# Designing a small binder for a strand surface of an *Azospirillum* protein

The site posed a problem of mixed chemistry. Its strands and neighbouring loops placed nonpolar side chains among polar groups and exposed backbone, and a binder had to cover the former without leaving the latter short of hydrogen-bond partners. The target was an NAD/NADP transhydrogenase alpha subunit-like protein from *Azospirillum*, possibly a single domain of it, and the binder was a 74-residue miniprotein. All structures and binding effects described here were computed, and none is an experimental observation.

Target sequence: MKTFILSDDAMGRPSAVLPAPTTTFTIVLSPGQAKMAPVPTGARVVLFSASAPFWARIGETAAVPTADVLDGNGPEANPVARALEGASLIGLAAASACAVSLSFYR

Starting binder: SNSYYVNPMTEEVKEPYLRYFREKLAETGDRDKLIDLIKSTLYGYPPGTPPPESDDYALFSEKIVEEVIKEVFQ

This is the structural model for those sequences.
């Protein structure tokens, strides 16, 4: 698992890019399915990429919302990057068939 | 019938699931609800839905799920 730090340029300064991930999981969701992906030990950051729209919750189960959610615990639609803050699992759900790629960094 | 991939339960993959289930066990005294949570989480279907008739879309096999349940309650 690589550290979530920008790659250095030729002058030793942080560049605009992250290194390629070496710790990745893929979660395949059927329409309406929810799964929980494991967070590998020592991961501090997750990057998401997906083939279709999806919903995520760090540390809890996720579901595709079917009503208003105003209790402050709603899932996030299509998050890009998140700090894991010690969470053990990531909840994922999708209304349509969706493959979600999860890239982990320290 | 189609071939499908069934994920192995390596120690690295198992540890975060065990941590989550042990936290949930400490939050609730309801053993039956926790067993249902373990099954739905590891099979990869929402709680309260019927279990799949096959492992076509399961995250982990039924054998692995049963082993995890046993380990959580030991």
């Amino acid at each position: 698992m690589k550290t979530f730090i920008l790659s250095d340029d030729a002058m030793g300064r942080p560049s605009a890019v992250l290194p390629a991930p070496t710790t990745t999981f893929t979660i395949v969701l059927s329409p309406g399915q929810a799964k929980m992906a494991p967070v590998p030990t020592g991961a501090r950051v997750v990057l998401f990429s997906a083939s279709a729209p999806f919903w995520a919750r760090i540390g809890e189960t996720a579901a595709v919302p079917t009503a208003d959610v105003l209790d402050g615990n709603g899932p996030e639609a299509n998050p890009v990057a998140r700090a894991l803050e010690g969470a053990s699992l990531i909840g994922l759900a999708a209304a349509s068939a969706c493959a979600v790629s999860l890239s982990f960094y320290r | 019938s189609n071939s499908y991939y069934v994920n192995p339960m390596t120690e690295e993959v198992k540890e975060p699931y065990l941590r989550y289930f042990r936290e949930k066990l400490a939050e609730t005294g309801d053993r039956d609800k926790l067993i249902d949570l373990i099954k739905s989480t590891l099979y990869g279907y929402p709680p309260g839905t019927p279990p799949p008739e096959s492992d076509d879309y399961a995250l982990f096999s039924e054998k692995i799920v049963e082993e995890v349940i046993k380990e959580v309650f030991q």

In the starting model, the binder's first helix lay against target Met36, Pro38, Val39, Ser88 and Leu89, and its Lys24 formed a salt bridge with target Glu60. Thr41 in the second helix rested on target Met36, and the backbone of loop residue Gly44 hydrogen-bonded to target Gln33. Each trial was made on, and compared with, the best design up to that point, called the parent sequence. All changes were in the binder, and target residues are identified as such.

## Loop position 59 and the first helix

Trial 1 changed leucine 59 to tyrosine, which was predicted to be beneficial. From its loop, the leucine had only grazed target Ile27, Lys35 and Met36. The tyrosine packed against target Ile27 and Lys35 and hydrogen-bonded to the backbone of target Met36. Its broad ring probably covered the isoleucine and the hydrocarbon stem of the lysine more fully. Tyr59 entered the parent sequence.

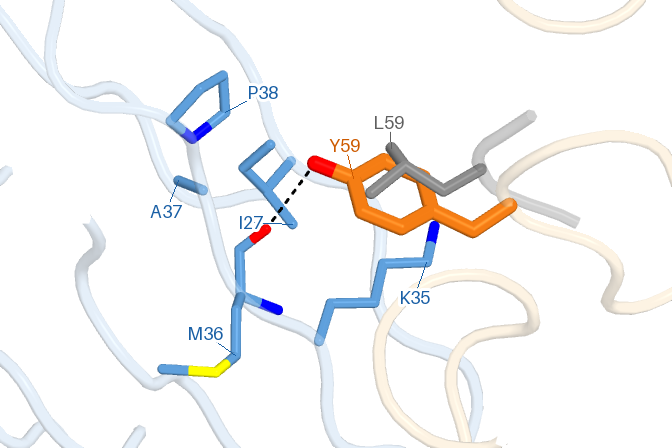
Leucine 59 to tyrosine beside target Ile27, Lys35 and Met36, with the old side chain in gray, the new one in orange and target residues in blue. These views use one predicted model apiece and draw its polar contacts as dashes; the description keeps to bonds found in a majority of the models.

Trial 2 changed proline 16 to alanine in the first helix and gave a poorer predicted binder. The proline had rested on target Pro38 and Ser88, whereas alanine kept only the contact with target Pro38. Nearby, Glu12 gained contacts with target Thr41, and Val13 with target Pro38, but these apparently did not make up for the fit of the proline ring. Pro16 was retained.

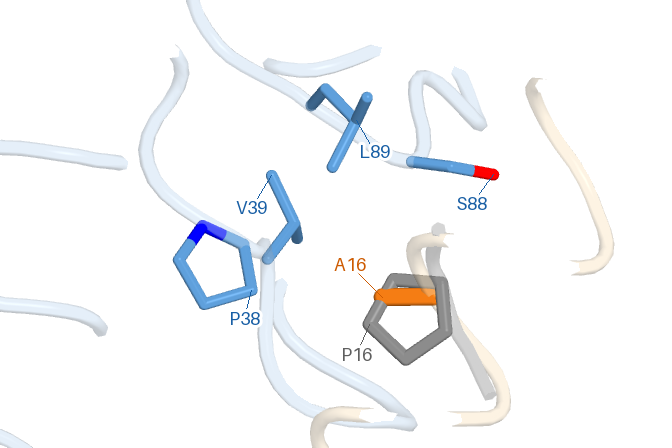
Proline 16 to alanine, with target Pro38, Val39, Ser88 and Leu89.

## The second helix and surrounding positions

In trial 3, leucine 34 was changed to isoleucine and tyrosine 43 to leucine, and the modelled interface improved. Both positions lay in the second helix. Residue 34 had no stable contact with the target in either form, and residue 43 lost a marginal one with target Gln33. The contacts did not explain the gain, and neither change was tested alone. Both were carried forward.

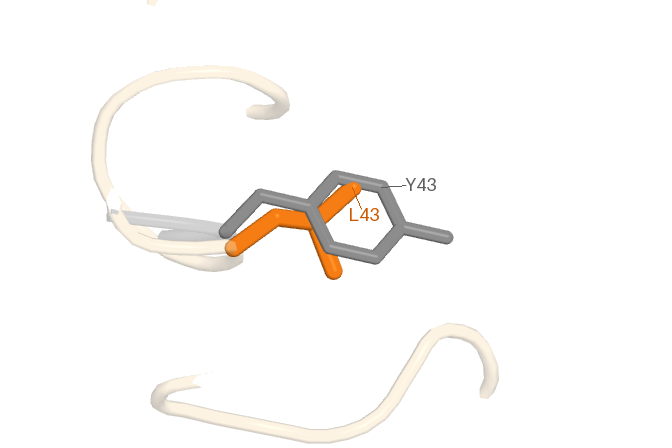
Tyrosine 43 to leucine, with no target residue near enough to be drawn.

Trial 4 combined lysine 24 to tyrosine, proline 47 to histidine and tyrosine 59 to lysine, a set predicted to be strongly deleterious. The variant could not be placed reliably on the target. In the parent sequence, Lys24 had paired with target Glu60, loop residue Pro47 had rested on target Thr61, and Tyr59 had covered target Ile27 and Lys35. Losing the salt bridge, losing either ring or bringing a positive charge near target Lys35 could each have contributed. The set was discarded.

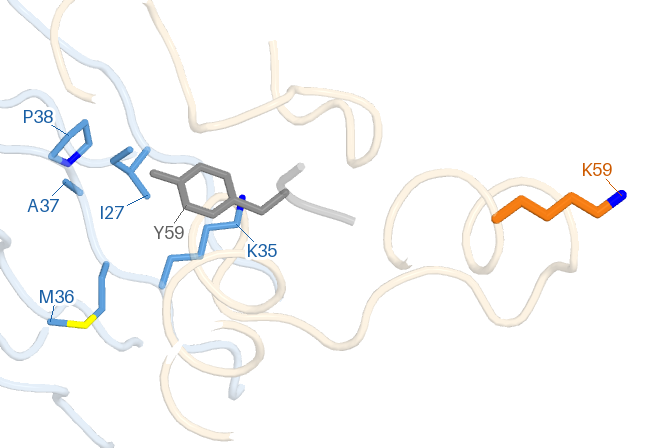
Tyrosine 59 to lysine, laid onto the parent's pose near target Ile27, Lys35 and Met36.

Changing tyrosine 59 to phenylalanine in trial 5 was predicted to be neutral. Without the hydroxyl, the hydrogen bond to the backbone of target Met36 disappeared, but the ring still lay on target Ile27 and Lys35. This suggested that the gain in trial 1 had come mainly from aromatic packing. The parent sequence kept tyrosine.

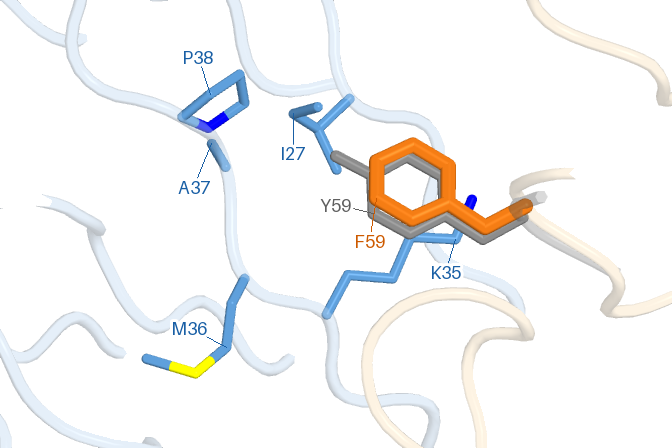
Tyrosine 59 to phenylalanine beside target Ile27, Lys35 and Met36.

Trial 6 changed threonine 41 to valine in the second helix and yielded a better predicted binder. Both side chains packed against target Met36. Valine has much the same shape as threonine, with a methyl in place of the hydroxyl, and so probably suited the nonpolar methionine better. The adjoining loop also engaged target Ala34, through a backbone-to-backbone hydrogen bond from Tyr45 and packing by Pro46, while Tyr59 gained packing against target Met36. Val41 was adopted.

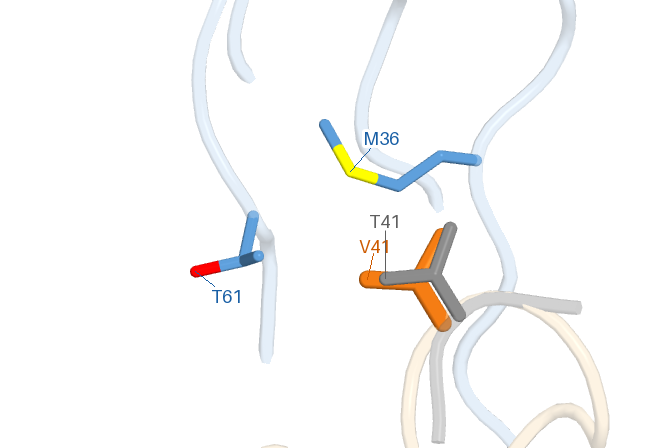
Threonine 41 to valine, with target Met36 and Thr61.

## Around target Pro38 and Ser30

With valine 13 changed to asparagine in trial 7, the modelled interface deteriorated sharply. This first-helix position went from brushing target Pro38 to packing against it, and Val6 and Pro8 gained contacts with target Lys35 and Ile27, respectively. However, Gly44 and Tyr45 lost their backbone hydrogen bonds to target Gln33 and Ala34, and Tyr57 left target Ser30. These distant losses may have accounted for the result, although the local contacts did not show why they occurred. The parent sequence was unchanged.

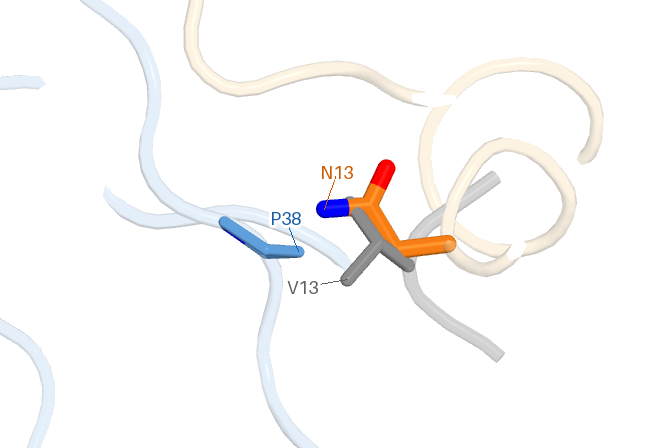
Valine 13 to asparagine next to target Pro38.

Trial 8 changed proline 16 to alanine again, now in the updated parent sequence, and was predicted to be deleterious. The packing against target Pro38 and Ser88 gave way to glancing contacts with target Ser88 and Leu89, and neighbouring Tyr17 also lost target Pro38. As before, Glu12 reached target Thr41 and Val13 reached target Pro38. The repeated result suggested that the proline helped seat this part of the helix, and it was kept.

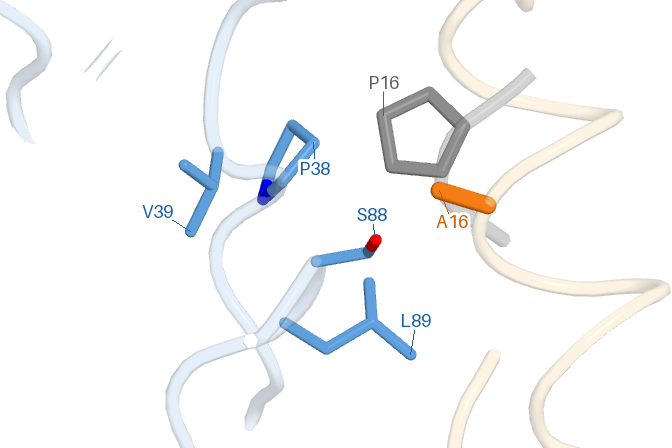
Proline 16 to alanine in the updated parent sequence, near target Pro38, Ser88 and Leu89.

Trial 9 combined valine 13 to asparagine, tyrosine 57 to aspartate and tyrosine 59 to phenylalanine, and the modelled interface improved. Asn13 packed against target Pro38. Asp57, in a loop, preserved the tyrosine's packing on target Ser30 and its backbone hydrogen bond to target Gln33, and added a hydrogen bond to that serine and packing against that glutamine. Phe59 stayed on target Ile27 and Lys35 but gave up target Met36.

A short carboxylate is a plausible partner for this polar patch, but the aspartate was not tested alone and could not be given the credit. Asn13 had been strongly unfavorable by itself, so its effect evidently depended on the rest of the sequence. All three changes were carried forward.

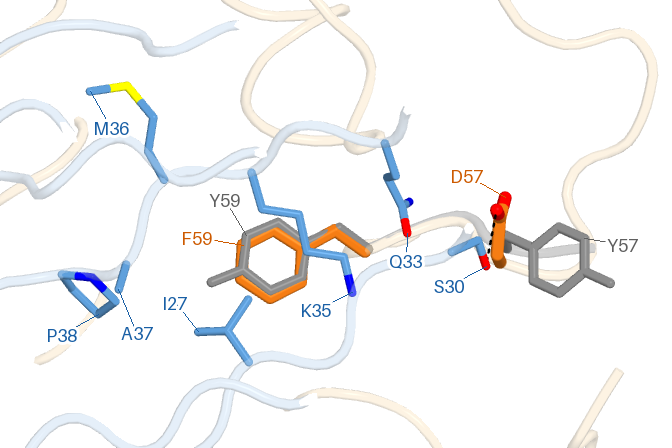
Tyrosine 59 to phenylalanine and tyrosine 57 to aspartate, with target Ile27, Ser30, Gln33 and Lys35.

## The loops facing target Gln33

Glycine 44 to leucine, in trial 10, was predicted to be deleterious. The backbone hydrogen bond to target Gln33 was replaced by leucine packing against target Lys35, and the binder shifted. Ser3 and Tyr4 picked up contacts along this stretch of the target, while Tyr45 and Pro46 lost target Ala34 and Pro47 lost target Thr61. Glycine probably allowed a close approach or a backbone conformation that leucine could not match. Gly44 was retained.

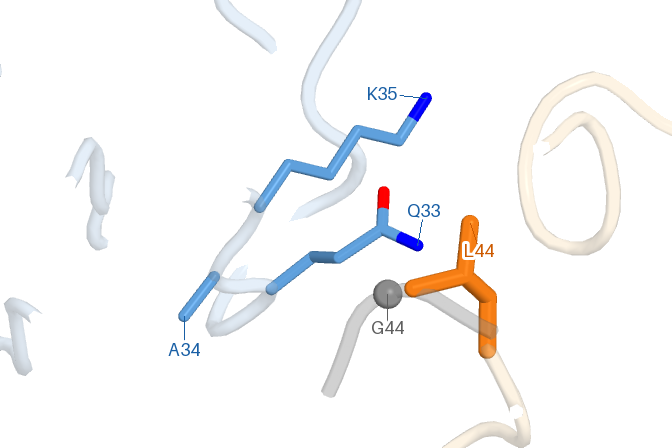
Glycine 44 to leucine beside target Gln33, Ala34 and Lys35.

Trial 11 changed aspartate 57 to threonine, and predicted binding was essentially unchanged. Threonine kept the backbone hydrogen bond to target Gln33 but lost the hydrogen bond to target Ser30 and the packing against both residues. The aspartate's side-chain contacts therefore appeared dispensable, which cautioned against using them to explain trial 9. The parent sequence kept Asp57.

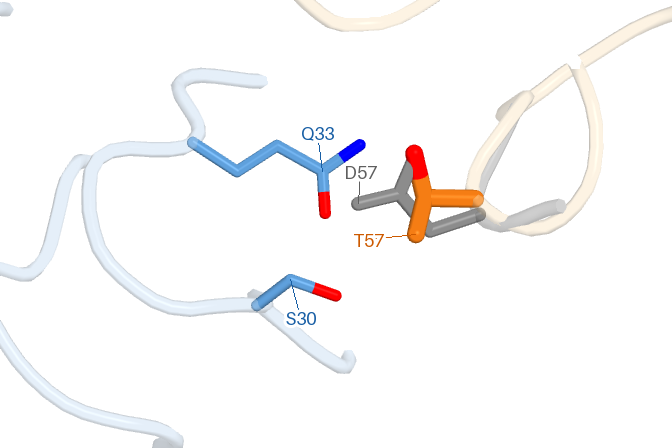
Aspartate 57 to threonine, with target Ser30 and Gln33.

## The helix face over target Met36 and Leu89

Trial 12 paired arginine 19 to methionine with tyrosine 20 to histidine and produced a much poorer predicted binder. Arg19 had hydrogen-bonded to target Ser88, which methionine only skimmed. Tyr20 had spanned target Met36 and Leu89, whereas the smaller, more polar histidine reached only the leucine. Asp57 also lost its packing on target Ser30. Either change could have weakened the hold of the first helix, and neither was kept.

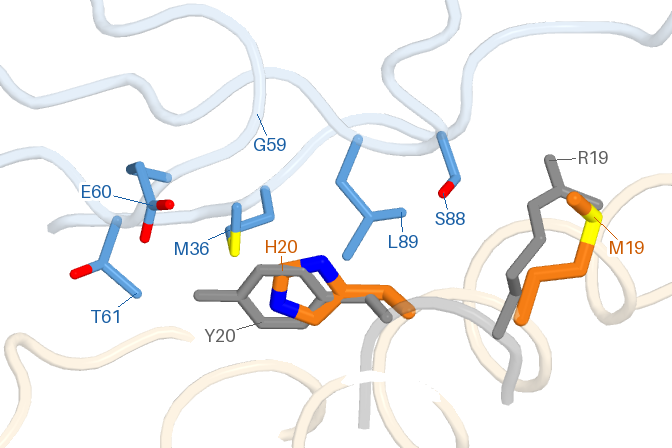
Tyrosine 20 to histidine and arginine 19 to methionine, near target Met36, Ser88 and Leu89.

In trial 13, tyrosine 17 to glutamate was predicted to be strongly deleterious. The tyrosine had packed against target Pro38 and Leu89 while hydrogen-bonding to the backbone of target Met36. With glutamate, no dependable binding arrangement emerged. The likely reason was that a flexible, charged side chain could neither replace the ring between nonpolar residues nor donate a hydrogen bond as its hydroxyl could. Tyr17 stayed.

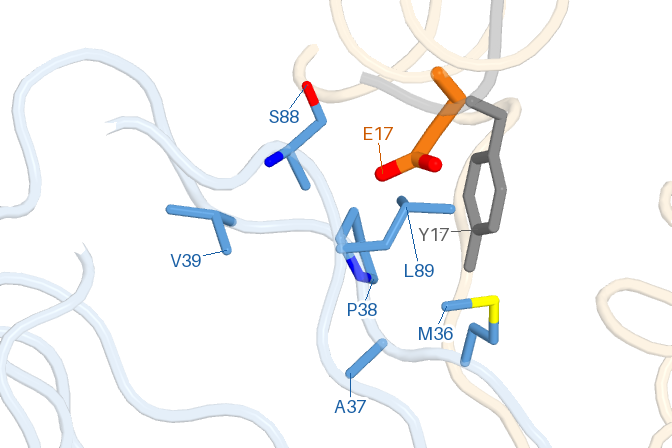
Tyrosine 17 to glutamate, superimposed on the parent's pose among target Met36, Pro38 and Leu89.

Trial 14 changed tyrosine 17 to aspartate, tyrosine 20 to arginine and glycine 44 to leucine, and the modelled interface deteriorated severely. The binder's position was too uncertain for new contacts to be assigned. Charged groups had replaced the rings covering target Met36, Pro38 and Leu89, and the leucine at the target Gln33 contact had already been unfavorable alone. The result agreed with trials 10 and 13 without isolating a cause, and the variant was set aside.

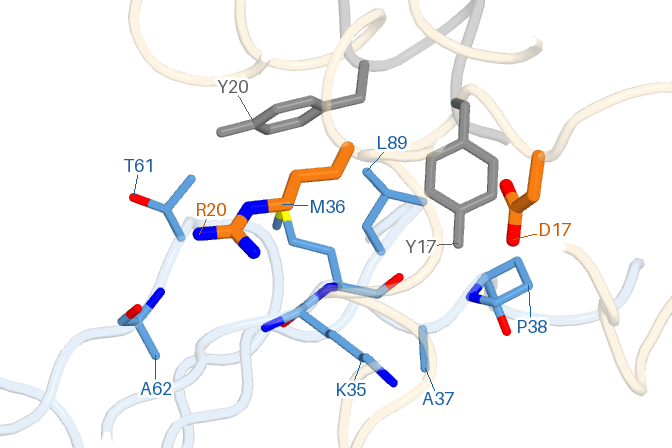
Tyrosine 20 to arginine and tyrosine 17 to aspartate, laid onto the parent's pose near target Met36, Pro38 and Leu89.

## The loop prolines and other contact positions

Proline 46 to threonine and phenylalanine 59 to glutamine, in trial 15, gave a far poorer predicted binder. Pro46 had lain on target Ala34, and Phe59 on target Ile27 and Lys35, but neither polar replacement held a stable contact. The binder shifted, and although the backbone of Val6 bonded to target Lys35, Gly44, Tyr45 and Pro47 all lost their partners. Reduced loop rigidity, lost aromatic packing or both may have been responsible. Neither change was adopted.

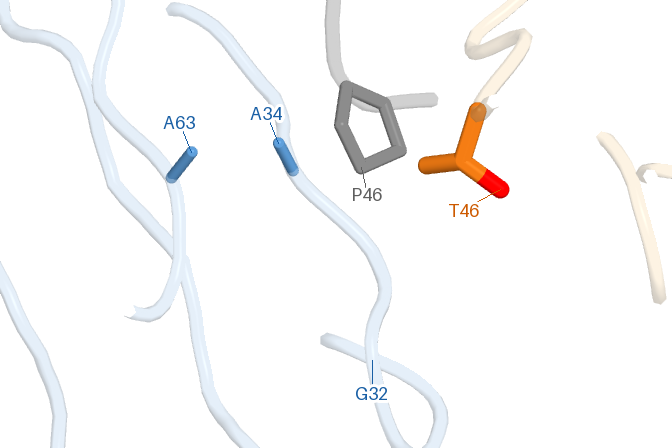
Proline 46 to threonine, with target Gly32, Ala34 and Ala63.

Trial 16 combined proline 16 to serine, leucine 37 to isoleucine and proline 46 to glutamine, and was predicted to be deleterious. Ser16 kept target Pro38 but exchanged packing on target Ser88 for a hydrogen bond to the backbone of target Val39. Residue 37, in the second helix, lost a faint contact with target Thr61. Gln46 kept target Ala34, reached target Ala63 and bonded to the backbone of target Gly32.

Elsewhere, Glu12 bonded to the backbone of target Thr41, while Pro47 and Asp57 lost packing on target Thr61 and Ser30. The added hydrogen bonds apparently did not offset the losses, perhaps because flexible polar side chains pay to be ordered and stripped of water. The parent sequence stood.

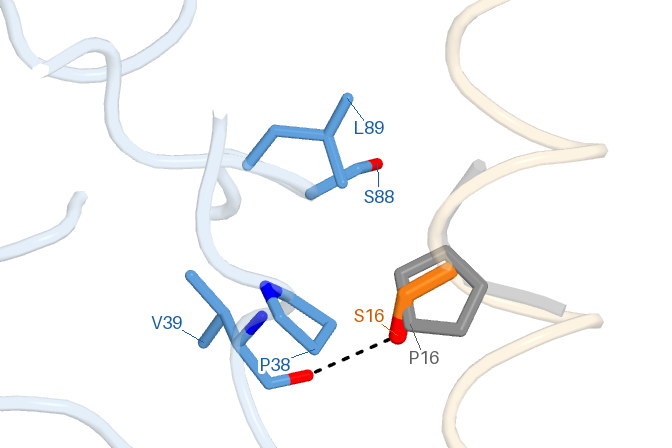
Proline 16 to serine near target Pro38, Val39 and Ser88.

When trial 17 changed tyrosine 20 to serine and aspartate 57 to threonine, the modelled interface deteriorated greatly. The binder took up a different pose, in which Ser20 bonded to the backbone of target Val39 instead of covering target Met36 and Leu89, and residue 57 lost its hold on target Ser30 and Gln33. Because Thr57 alone had been neutral in the same parent sequence, removal of the Tyr20 ring was the more likely cause. The pair was discarded.

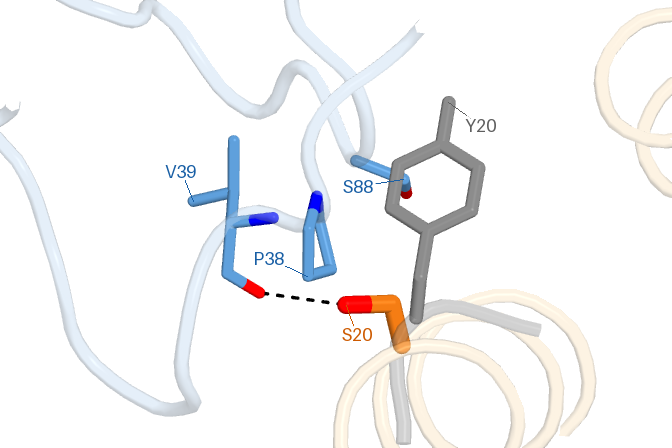
Tyrosine 20 to serine, with the parent laid onto the new pose near target Pro38, Val39 and Ser88.

Trial 18 changed asparagine 13 to glycine, tyrosine 17 to histidine and aspartate 57 to lysine, with a strongly deleterious predicted effect. The model settled on no trustworthy pose. Glycine removed the side chain resting on target Pro38, histidine shortened the reach of residue 17 toward the backbone of target Met36, and lysine reversed the charge beside target Ser30. Their effects could not be separated, although every replacement of Tyr17 had accompanied the loss of a defined pose. None was kept.

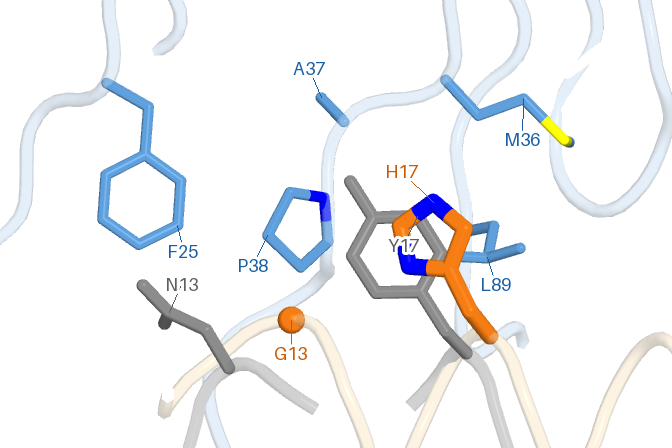
Tyrosine 17 to histidine and asparagine 13 to glycine, near target Met36, Pro38 and Leu89.

In trial 19, proline 47 to serine together with phenylalanine 59 to arginine gave a much poorer predicted binder. Residue 47 left target Thr61, and residue 59 left target Ile27 and Lys35. The binder shifted, bringing Pro8 onto target Ile27 but detaching Gly44, Tyr45 and Pro46 from target Gln33 and Ala34. As in trials 4 and 15, a loop proline and the aromatic ring were removed together, so their roles remained entangled. The parent sequence was retained.

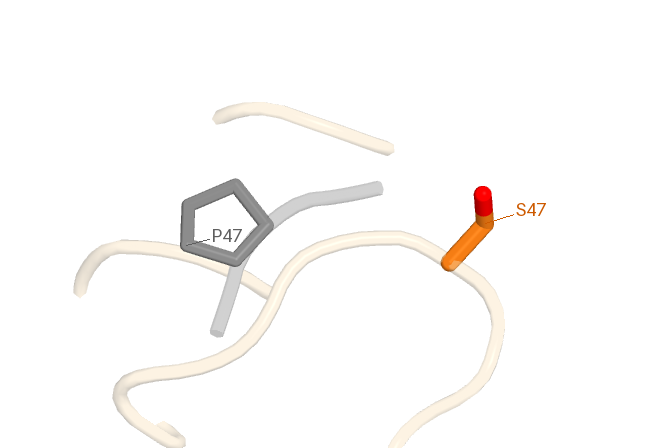
Proline 47 to serine, with the parent laid onto the new pose and no target residue close enough to be drawn.

## The resulting interface

The best design was that of trial 9, a far better predicted binder than the starting sequence, with a confidently modelled interface. It differed from the start at Asn13, Ile34, Val41, Leu43, Asp57 and Phe59.

Final binder: SNSYYVNPMTEENKEPYLRYFREKLAETGDRDKIIDLIKSVLLGYPPGTPPPESDDDAFFSEKIVEEVIKEVFQ

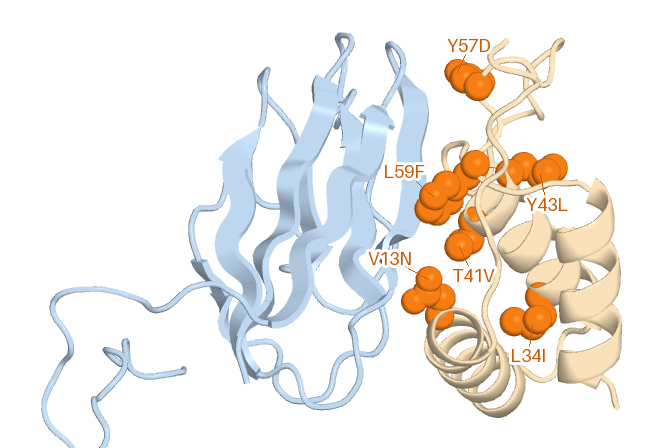
The whole final complex, with the target in pale blue, the binder in pale orange and the side chains that differ from the start as orange spheres.

The predictions favored ring-shaped and nonpolar side chains over the target's hydrophobic surface. In the first helix, this meant Tyr17 on target Pro38 and Leu89 with a hydrogen bond to the backbone of target Met36, Tyr20 across target Met36 and Leu89, and Pro16 against target Pro38 and Ser88. Valine was preferred to threonine at position 41, and either tyrosine or phenylalanine served at position 59, over target Ile27 and Lys35.

They also favored keeping the loop from Gly44 to Pro47 against target Gln33, Ala34 and Thr61, with glycine at 44 and the backbone hydrogen bonds intact. Position 57 accepted aspartate or threonine, and the effect of Asn13 depended on context. Pro46, Pro47, Arg19 at target Ser88 and Lys24 at target Glu60 were never changed alone, so the case for keeping them was less direct.

The changes to avoid, according to the predictions, were charged or smaller polar replacements for the aromatic residues, bulk at position 44 and removal of Pro16. New hydrogen bonds did not rescue variants that had given up the packing of these rings or the seating of the loop.